User: The target is a DUF3489 domain-containing protein from Hyphomicrobiales.

Target sequence: MAPGRGEPPVTKISKSSKNAVASTKAQKIISLLQRNAGATIAELSKATGWQAHSVRGFLSGTLKKRGFQIKSSQKEGKPRRYVIAGGDQ

Starting nanobody, numbered sequentially: QVQLQESGGGLVAAGGSLRLSCAASGNDFIFRSMGWYRQAPGKERELVASITALGRTNYADSVKGRFTISRDNAKNTVYLAMASLKPEDTAVYYCAAGPLGRAGRPPRSPADAAYWGQGTQVTVSS

Predicted structure:
């Protein structure tokens, strides 16, 4: 099942088979966001095949609800980059 | 509805090594903190090691430097590598999964677990 959502970003996928696929894509997002440089929405969209709005919803909704802390930053003239902040110290 | 199945327990001589595995069902493994607990006869169940969804680990003082917890999210599996085993490590070892919503919070006690495995016996002979 897609984390925090009852259905994956693509509207016609069945729950059981598509939950496994969405879990794999969720793992890709989490892995990329754990990198020191993190990722942009475009990079996450490319890695998953999800539309940008679905990636944004996953970051701001699903991952937040699961207890992940998402931070972002933007250098002038560059796209915003997102990272998962570390857990407990 | 998470099912947890431990394996890898058994009898081992003091100083020996053993690796426990715990296979978890479901799609939510990547969002859960996981833990290994143990219970010796007549004693309370205690945390041995934990790992958050982000891979941060915590250990009981009695096992630091000897035990290593790890997770493989692709296989929905958490491991406990145990080295330099002592007779006082003899116990039933339980795998446990934390609740959703606490991905970055390490379990500290049995109350932090939402689901339990059936346990696997580890016996360390002197």
């Amino acid at each position: 099942m897609a984390p925090g959502r009852g259905e994956p970003p693509v509207t016609k996928i069945s729950k059981s088979s598509k939950n496994a696929v969405a879990s794999t894509k969720a793992q890709k997002i989490i892995s990329l966001l754990q990198r020191n440089a993190g990722a942009t929405i475009a990079e996450l969209s490319k890695a998953t095949g999800w539309q940008a709005h679905s990636v944004r919803g996953f970051l701001s909704g699903t991952l937040k609800k699961r207890g992940f802390q998402i931070k972002s930053s933007q250098k002038e003239g560059k796209p915003r980059r997102y990272v998962i902040a570390g857990g407990d110290q | 509805q998470v099912q947890l199945q431990e394996s890898g327990g058994g009898l081992v001589a003091a100083g020996g090594s053993l690796r426990l595995s715990c296979a978890a069902s479901g799609n939510d493994f990547i969002f859960r903190s996981m833990g290994w607990y143990r219970q010796a006869p007549g004693k309370e169940r205690e945390l041995v090691a934990s790992i958050t969804a982000l891979g941060r680990t915590n250990y009981a003082d009695s096992v630091k430097g000897r035990f290593t917890i790890s997770r493989d999210n692709a296989k929905n599996t958490v491991y406990l590598a145990m080295a330099s085993l002592k007779p006082e490590d003899t116990a039933v070892y339980y795998c446990a999964a934390g609740p959703l919503g606490r991905a970055g919070r390490p379990p500290r006690s049995p109350a932090d677990a939402a689901y339990w495995g059936q346990g696997t016996q580890v016996t360390v002979s002197s």

Expert: All structures and effects here come from comparing computed models, not from measurements.

User: What happens on swapping the binder's phenylalanine 31 to tyrosine and arginine 56 to glycine?

Expert: The variant ranks lower than the start. Phe31 in CDR1 rests against the target's Arg66 and Phe68, and Arg56 in CDR2 against its Gly87. One swap adds a hydroxyl and the other removes a side chain, but no reliable pose emerges to show which matters.

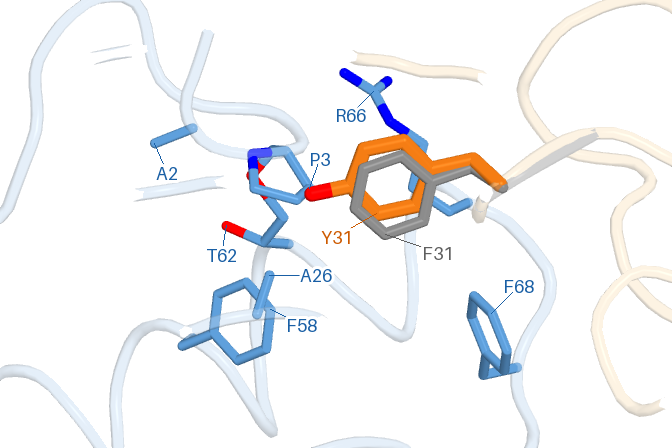
Phenylalanine 31 to tyrosine, overlaid on the earlier pose near target Arg66 and Phe68, with the old side chain gray, the new orange and the target blue. These views use one predicted model apiece and draw its polar contacts as dashes; the description keeps to bonds found in a majority of the models.

User: And leucine 54 to glutamine with proline 106 to methionine?

Expert: The modelled interface deteriorates. Leu54 in CDR2 lies against the target's Gln34, Phe68 and Ile84, and makes a backbone hydrogen bond to Gln34. Pro106 in CDR3 only grazes target Asp88. Polar glutamine may suit the largely greasy patch poorly, though the variant's placement is uncertain.

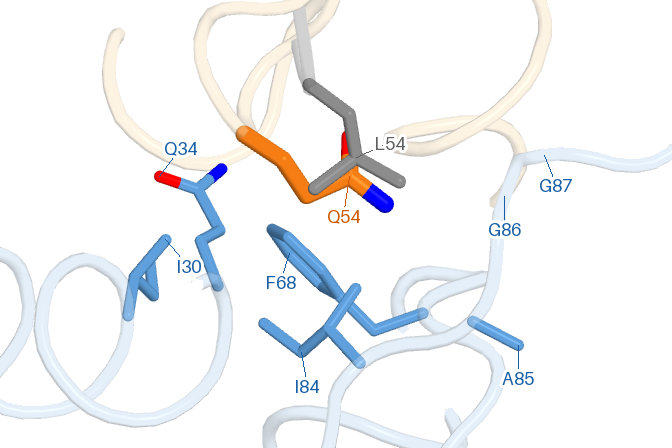
Leucine 54 to glutamine, beside target Gln34, Phe68 and Ile84.

User: What about arginine 56 to asparagine and glycine 101 to tyrosine?

Expert: This pair is predicted to be harmful. Asparagine shortens the side chain that meets target Gly87, while tyrosine adds a ring where CDR3 skims target Lys65, Arg66 and Gly67. Crowding is possible, but there are no dependable new contacts to check.

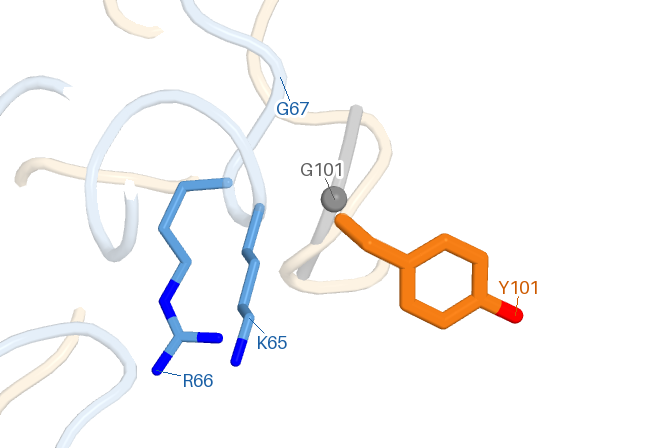
Glycine 101 to tyrosine, overlaid on the earlier pose near target Lys65, Arg66 and Gly67.

User: Suppose leucine 54 and leucine 100 both go to isoleucine?

Expert: The variant is predicted to bind worse, and its position is unresolved. Leu54 sits on the target's Phe68 patch and Leu100, in CDR3, on its Arg66. Isoleucine is just as greasy but branches nearer the backbone, so shape may matter at either site.

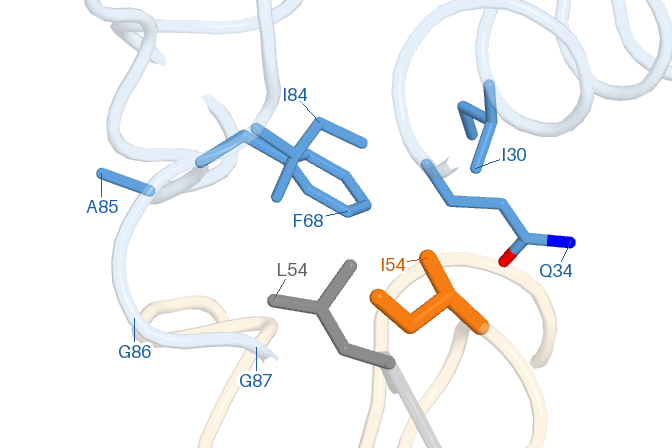
Leucine 54 to isoleucine, beside target Gln34, Phe68 and Ile84.

User: How about glycine 104 to glutamine and proline 110 to valine, both in CDR3?

Expert: The modelled interface improves greatly, making this the current lead. Gly104 only brushes the target's Gly87 and Asp88, whereas Gln104 lies against its Phe68 and Gln69 and hydrogen-bonds to the backbone of Gln69 and Ala85. An amide on a flexible arm suits exposed backbone, which plausibly explains the gain. Position 110 has no stable contact before or after, but could contribute indirectly.

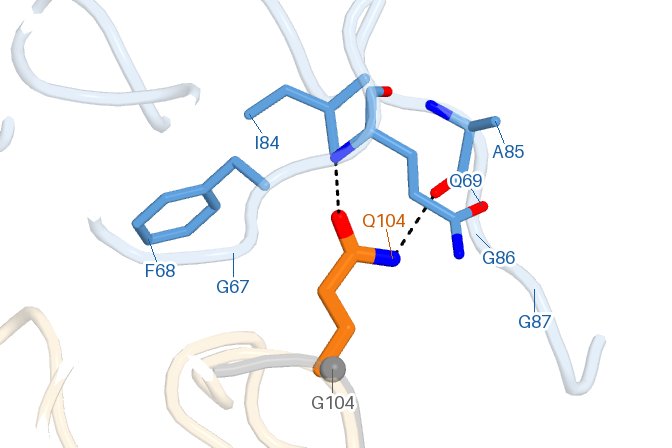
Glycine 104 to glutamine, beside target Phe68, Gln69 and Ala85.

User: From that lead, what about alanine 103 and glutamine 104 both to tyrosine?

Expert: The variant ranks far lower, with no trustworthy pose. Ala103 touches the target's Phe68 and pairs backbone to backbone with its Arg66. Two large rings may not fit so close in, and tyrosine lacks the amide Gln104 offers the target's backbone.

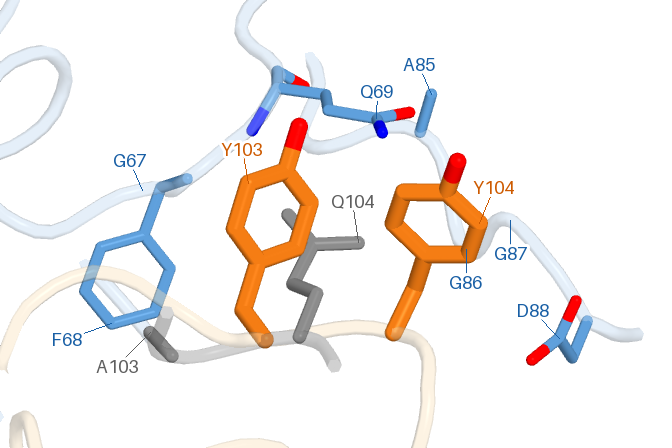
Alanine 103 and glutamine 104 to tyrosine, overlaid on the earlier pose near target Phe68, Gln69 and Ala85.

User: And phenylalanine 31 to tryptophan with glycine 101 to histidine?

Expert: The modelled interaction gets much weaker. In the current lead, Phe31 nestles among the target's Ile30, Arg66 and Phe68, and Gly101 shares a backbone hydrogen bond with that arginine. Both swaps add bulk around Arg66, perhaps too much, though the new arrangement is unclear.

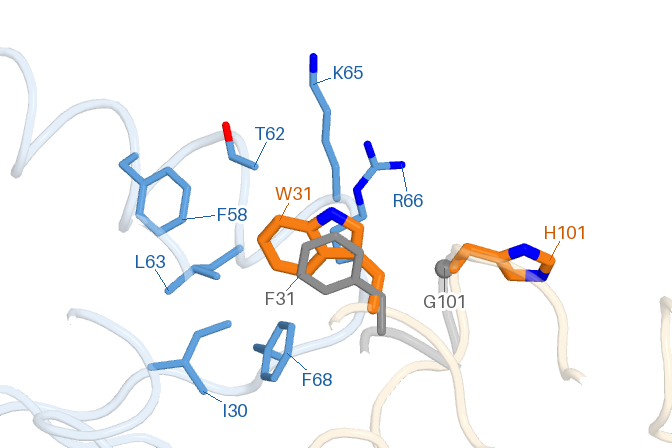
Phenylalanine 31 to tryptophan and glycine 101 to histidine, near target Ile30, Arg66 and Phe68.

User: What do arginine 102 to glutamate and glutamine 104 to lysine do?

Expert: They are predicted to be very harmful, leaving no credible pose. Arg102 bonds to target Arg66 backbone to backbone, so its charge reversal has no obvious consequence. Lysine can donate hydrogen bonds but, unlike glutamine, cannot accept them, which might matter along the target's Gln69 and Ala85.

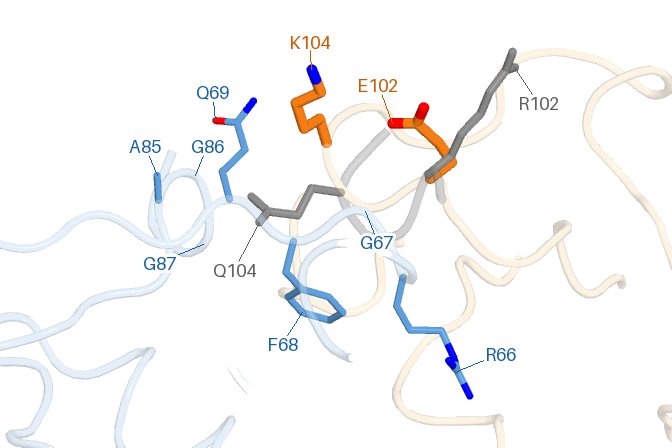
Arginine 102 to glutamate and glutamine 104 to lysine, near target Arg66, Gln69 and Ala85.

User: Next, leucine 100 to tyrosine and alanine 103 to tryptophan?

Expert: Predicted binding is far worse. Leu100 leans on the target's Arg66, and Ala103 fits against its Arg66 and Phe68. Aromatic rings can stack on such residues, but here they may push the loop away. The model cannot place the variant firmly.

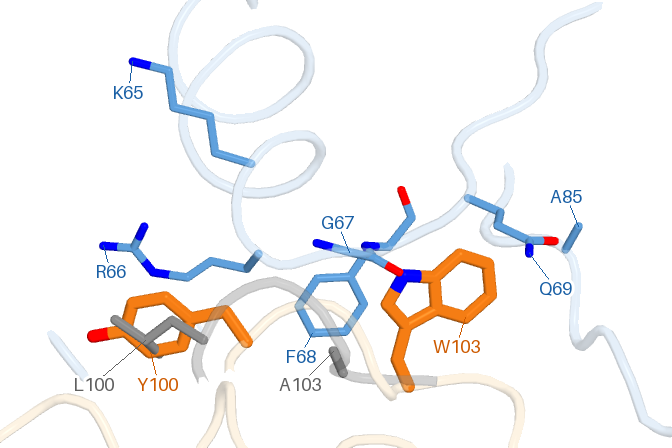
Leucine 100 to tyrosine and alanine 103 to tryptophan, overlaid on the earlier pose near target Arg66 and Phe68.

User: What about phenylalanine 31 to leucine with glycine 101 to aspartate?

Expert: The modelled interface deteriorates sharply, and no clear pose remains. Leucine gives up the ring that meets target Ile30, Arg66 and Phe68. Aspartate could complement the target's Lys65 and Arg66, but may restrict a backbone that glycine leaves free to bend.

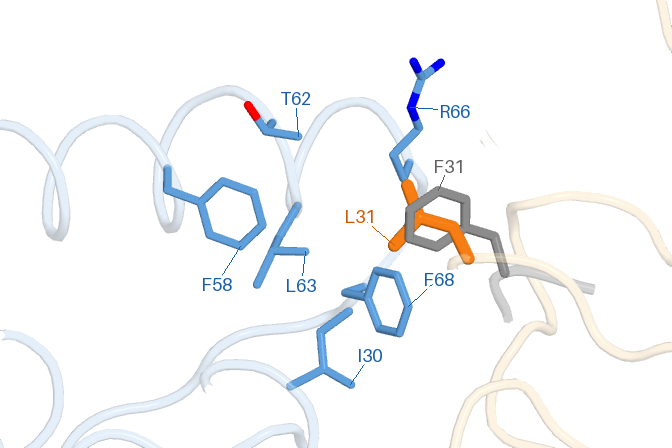
Phenylalanine 31 to leucine, beside target Ile30, Arg66 and Phe68.

User: And leucine 54 to aspartate with glycine 101 to arginine?

Expert: This ranks far below the current lead. Aspartate brings charge to a position facing the target's Phe68 and Ile84, and arginine adds a long side chain where Gly101 bonds to target Arg66. Either could be costly, and the pose is too uncertain to tell.

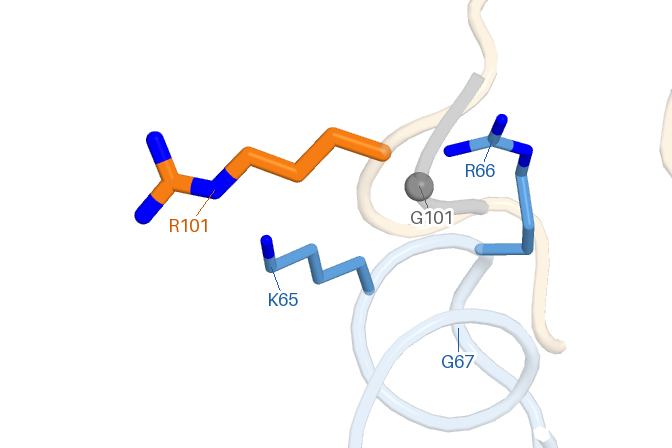
Glycine 101 to arginine, overlaid on the earlier pose near target Lys65, Arg66 and Gly67.

User: How do phenylalanine 31 to tyrosine and alanine 103 to isoleucine fare?

Expert: The modelled interaction becomes much weaker. Tyr31 keeps phenylalanine's contacts with target Ile30, Arg66 and Phe68. Ile103 touches target Gly67 and Phe68 but loses alanine's backbone bond to Arg66. The binder's Arg102 loses its bond there too, and its Ala53 and Gln104 come off Phe68. A new salt bridge from binder Asp28 to target Arg66 does not compensate. This suggests that branched isoleucine dislodges CDR3, though tyrosine may share the blame.

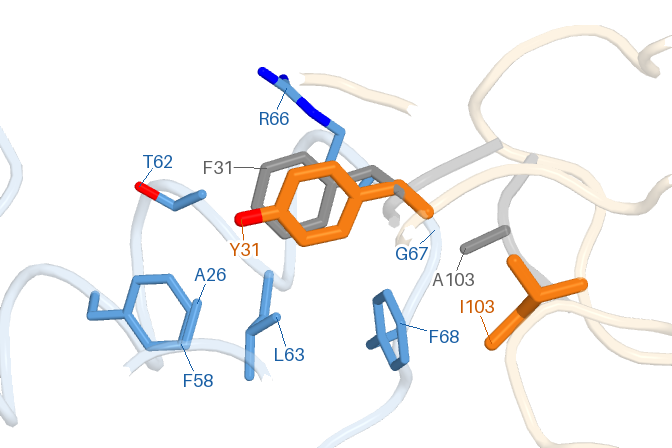
Phenylalanine 31 to tyrosine and alanine 103 to isoleucine, near target Arg66, Gly67 and Phe68.

User: What about asparagine 27 to serine and arginine 56 to lysine?

Expert: The pair is predicted to be harmless, ranking about level, so the current lead stays. In CDR1, Ser27 rests on target Asn19, which asparagine only grazes. Arg56 touches target Asp88 and Gln89 and bonds to Asp88's backbone; Lys56 touches Gln89 and bonds to its backbone instead. One long, positive donor seems able to stand in for another.

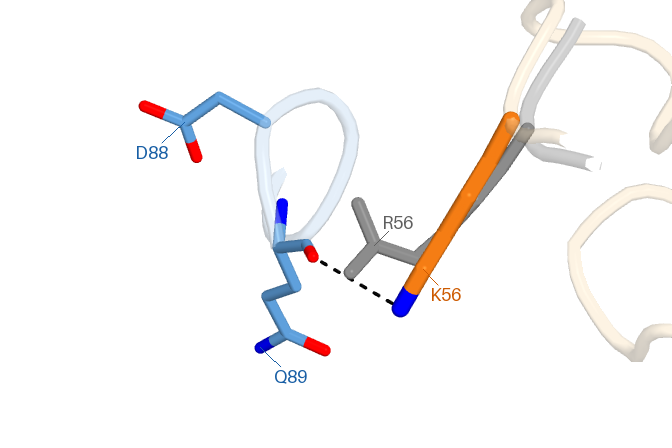
Arginine 56 to lysine, beside target Asp88 and Gln89.

User: And glycine 101 to lysine with glutamine 104 to tyrosine?

Expert: The variant is predicted to bind much worse and has no settled pose. The swaps alter two residues that hydrogen-bond to the target's backbone, Gly101 at Arg66 and Gln104 at Gln69 and Ala85. Added bulk or the missing amide could undo that fit.

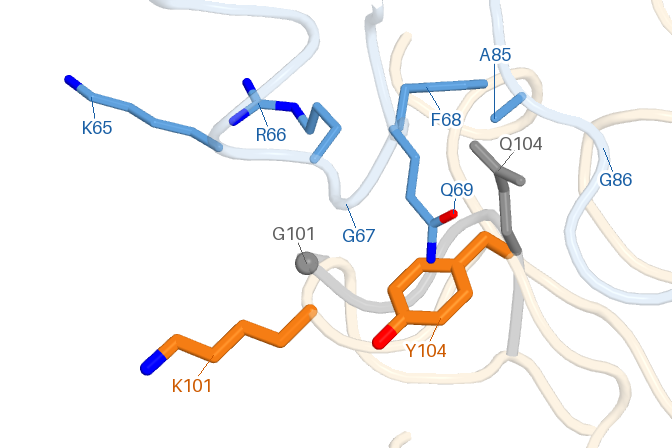
Glycine 101 to lysine and glutamine 104 to tyrosine, overlaid on the earlier pose near target Arg66, Gln69 and Ala85.

User: What happens with glycine 98 to serine and proline 106 to leucine?

Expert: The modelled interface improves, and this becomes the current lead. The contacts do not explain why: Pro106 only brushes target Asp88, and neither Leu106 nor either residue at 98 touches the target consistently. Exchanging glycine and proline changes backbone freedom, so CDR3 may settle more favorably.

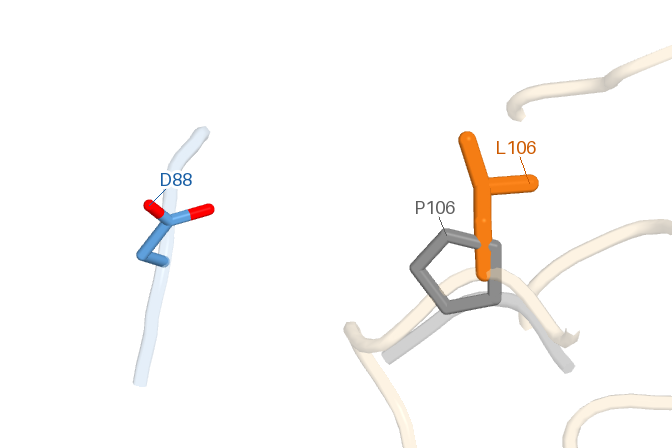
Proline 106 to leucine, near target Asp88.

User: From there, isoleucine 30 to proline and glycine 101 to tyrosine?

Expert: The variant ranks far lower, without a reliable pose. The binder's Ile30 rests on helical Ala26 of the target, and proline could distort CDR1. Tyrosine again replaces the glycine bonded to target Arg66, so the loss cannot be pinned on proline.

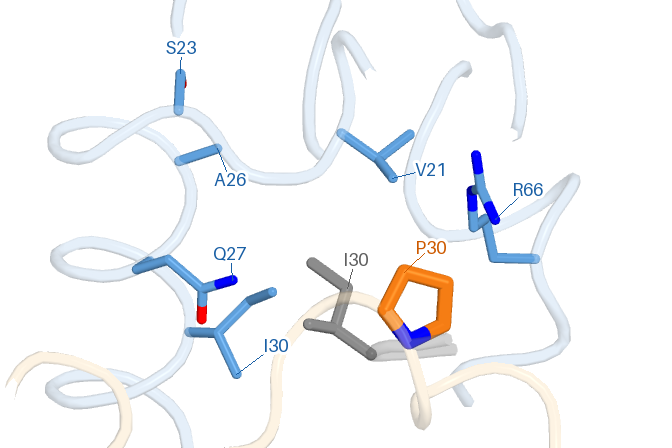
Isoleucine 30 to proline, near target Ala26 and Gln27.

User: Which design ranks highest overall, and what does this target want?

Expert: It is the one carrying Ser98, Gln104, Leu106 and Val110. It ranks far above the start, with a moderately confident predicted interface.

Final sequence: QVQLQESGGGLVAAGGSLRLSCAASGNDFIFRSMGWYRQAPGKERELVASITALGRTNYADSVKGRFTISRDNAKNTVYLAMASLKPEDTAVYYCAASPLGRAQRLPRSVADAAYWGQGTQVTVSS

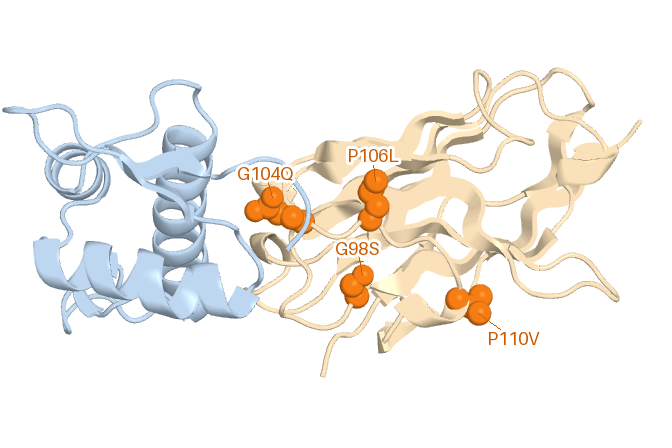
The final complex, with the target pale blue, the binder pale orange and side chains changed from the start as orange spheres.

The predictions favor a binder built around the target's Arg66 and Phe68. Binder residues 101 to 103 hydrogen-bond to Arg66's backbone, with Leu100 alongside, and appear to need glycine at 101 and a small side chain at 103. Glutamine suits 104, where it finally reaches the backbone of target Gln69, Ala85 and Gly87. Phe31 supplies a ring against target Ile30, Phe58, Arg66 and Phe68, while Ala53 and Leu54 add nonpolar cover on Phe68. At the edges, binder Ile30 meets target Ala26, framework Asn73 bonds to target Gln27, and Arg105 touches target Gln89.

The models tolerate serine at 27 with lysine at 56, and reward the paired CDR3 swaps at 98 and 106. They disfavor variants with added bulk at 101 or 103, or with Phe31, Leu54, Leu100 or Gln104 replaced. Since every swap comes paired with another, each single-position preference remains an inference.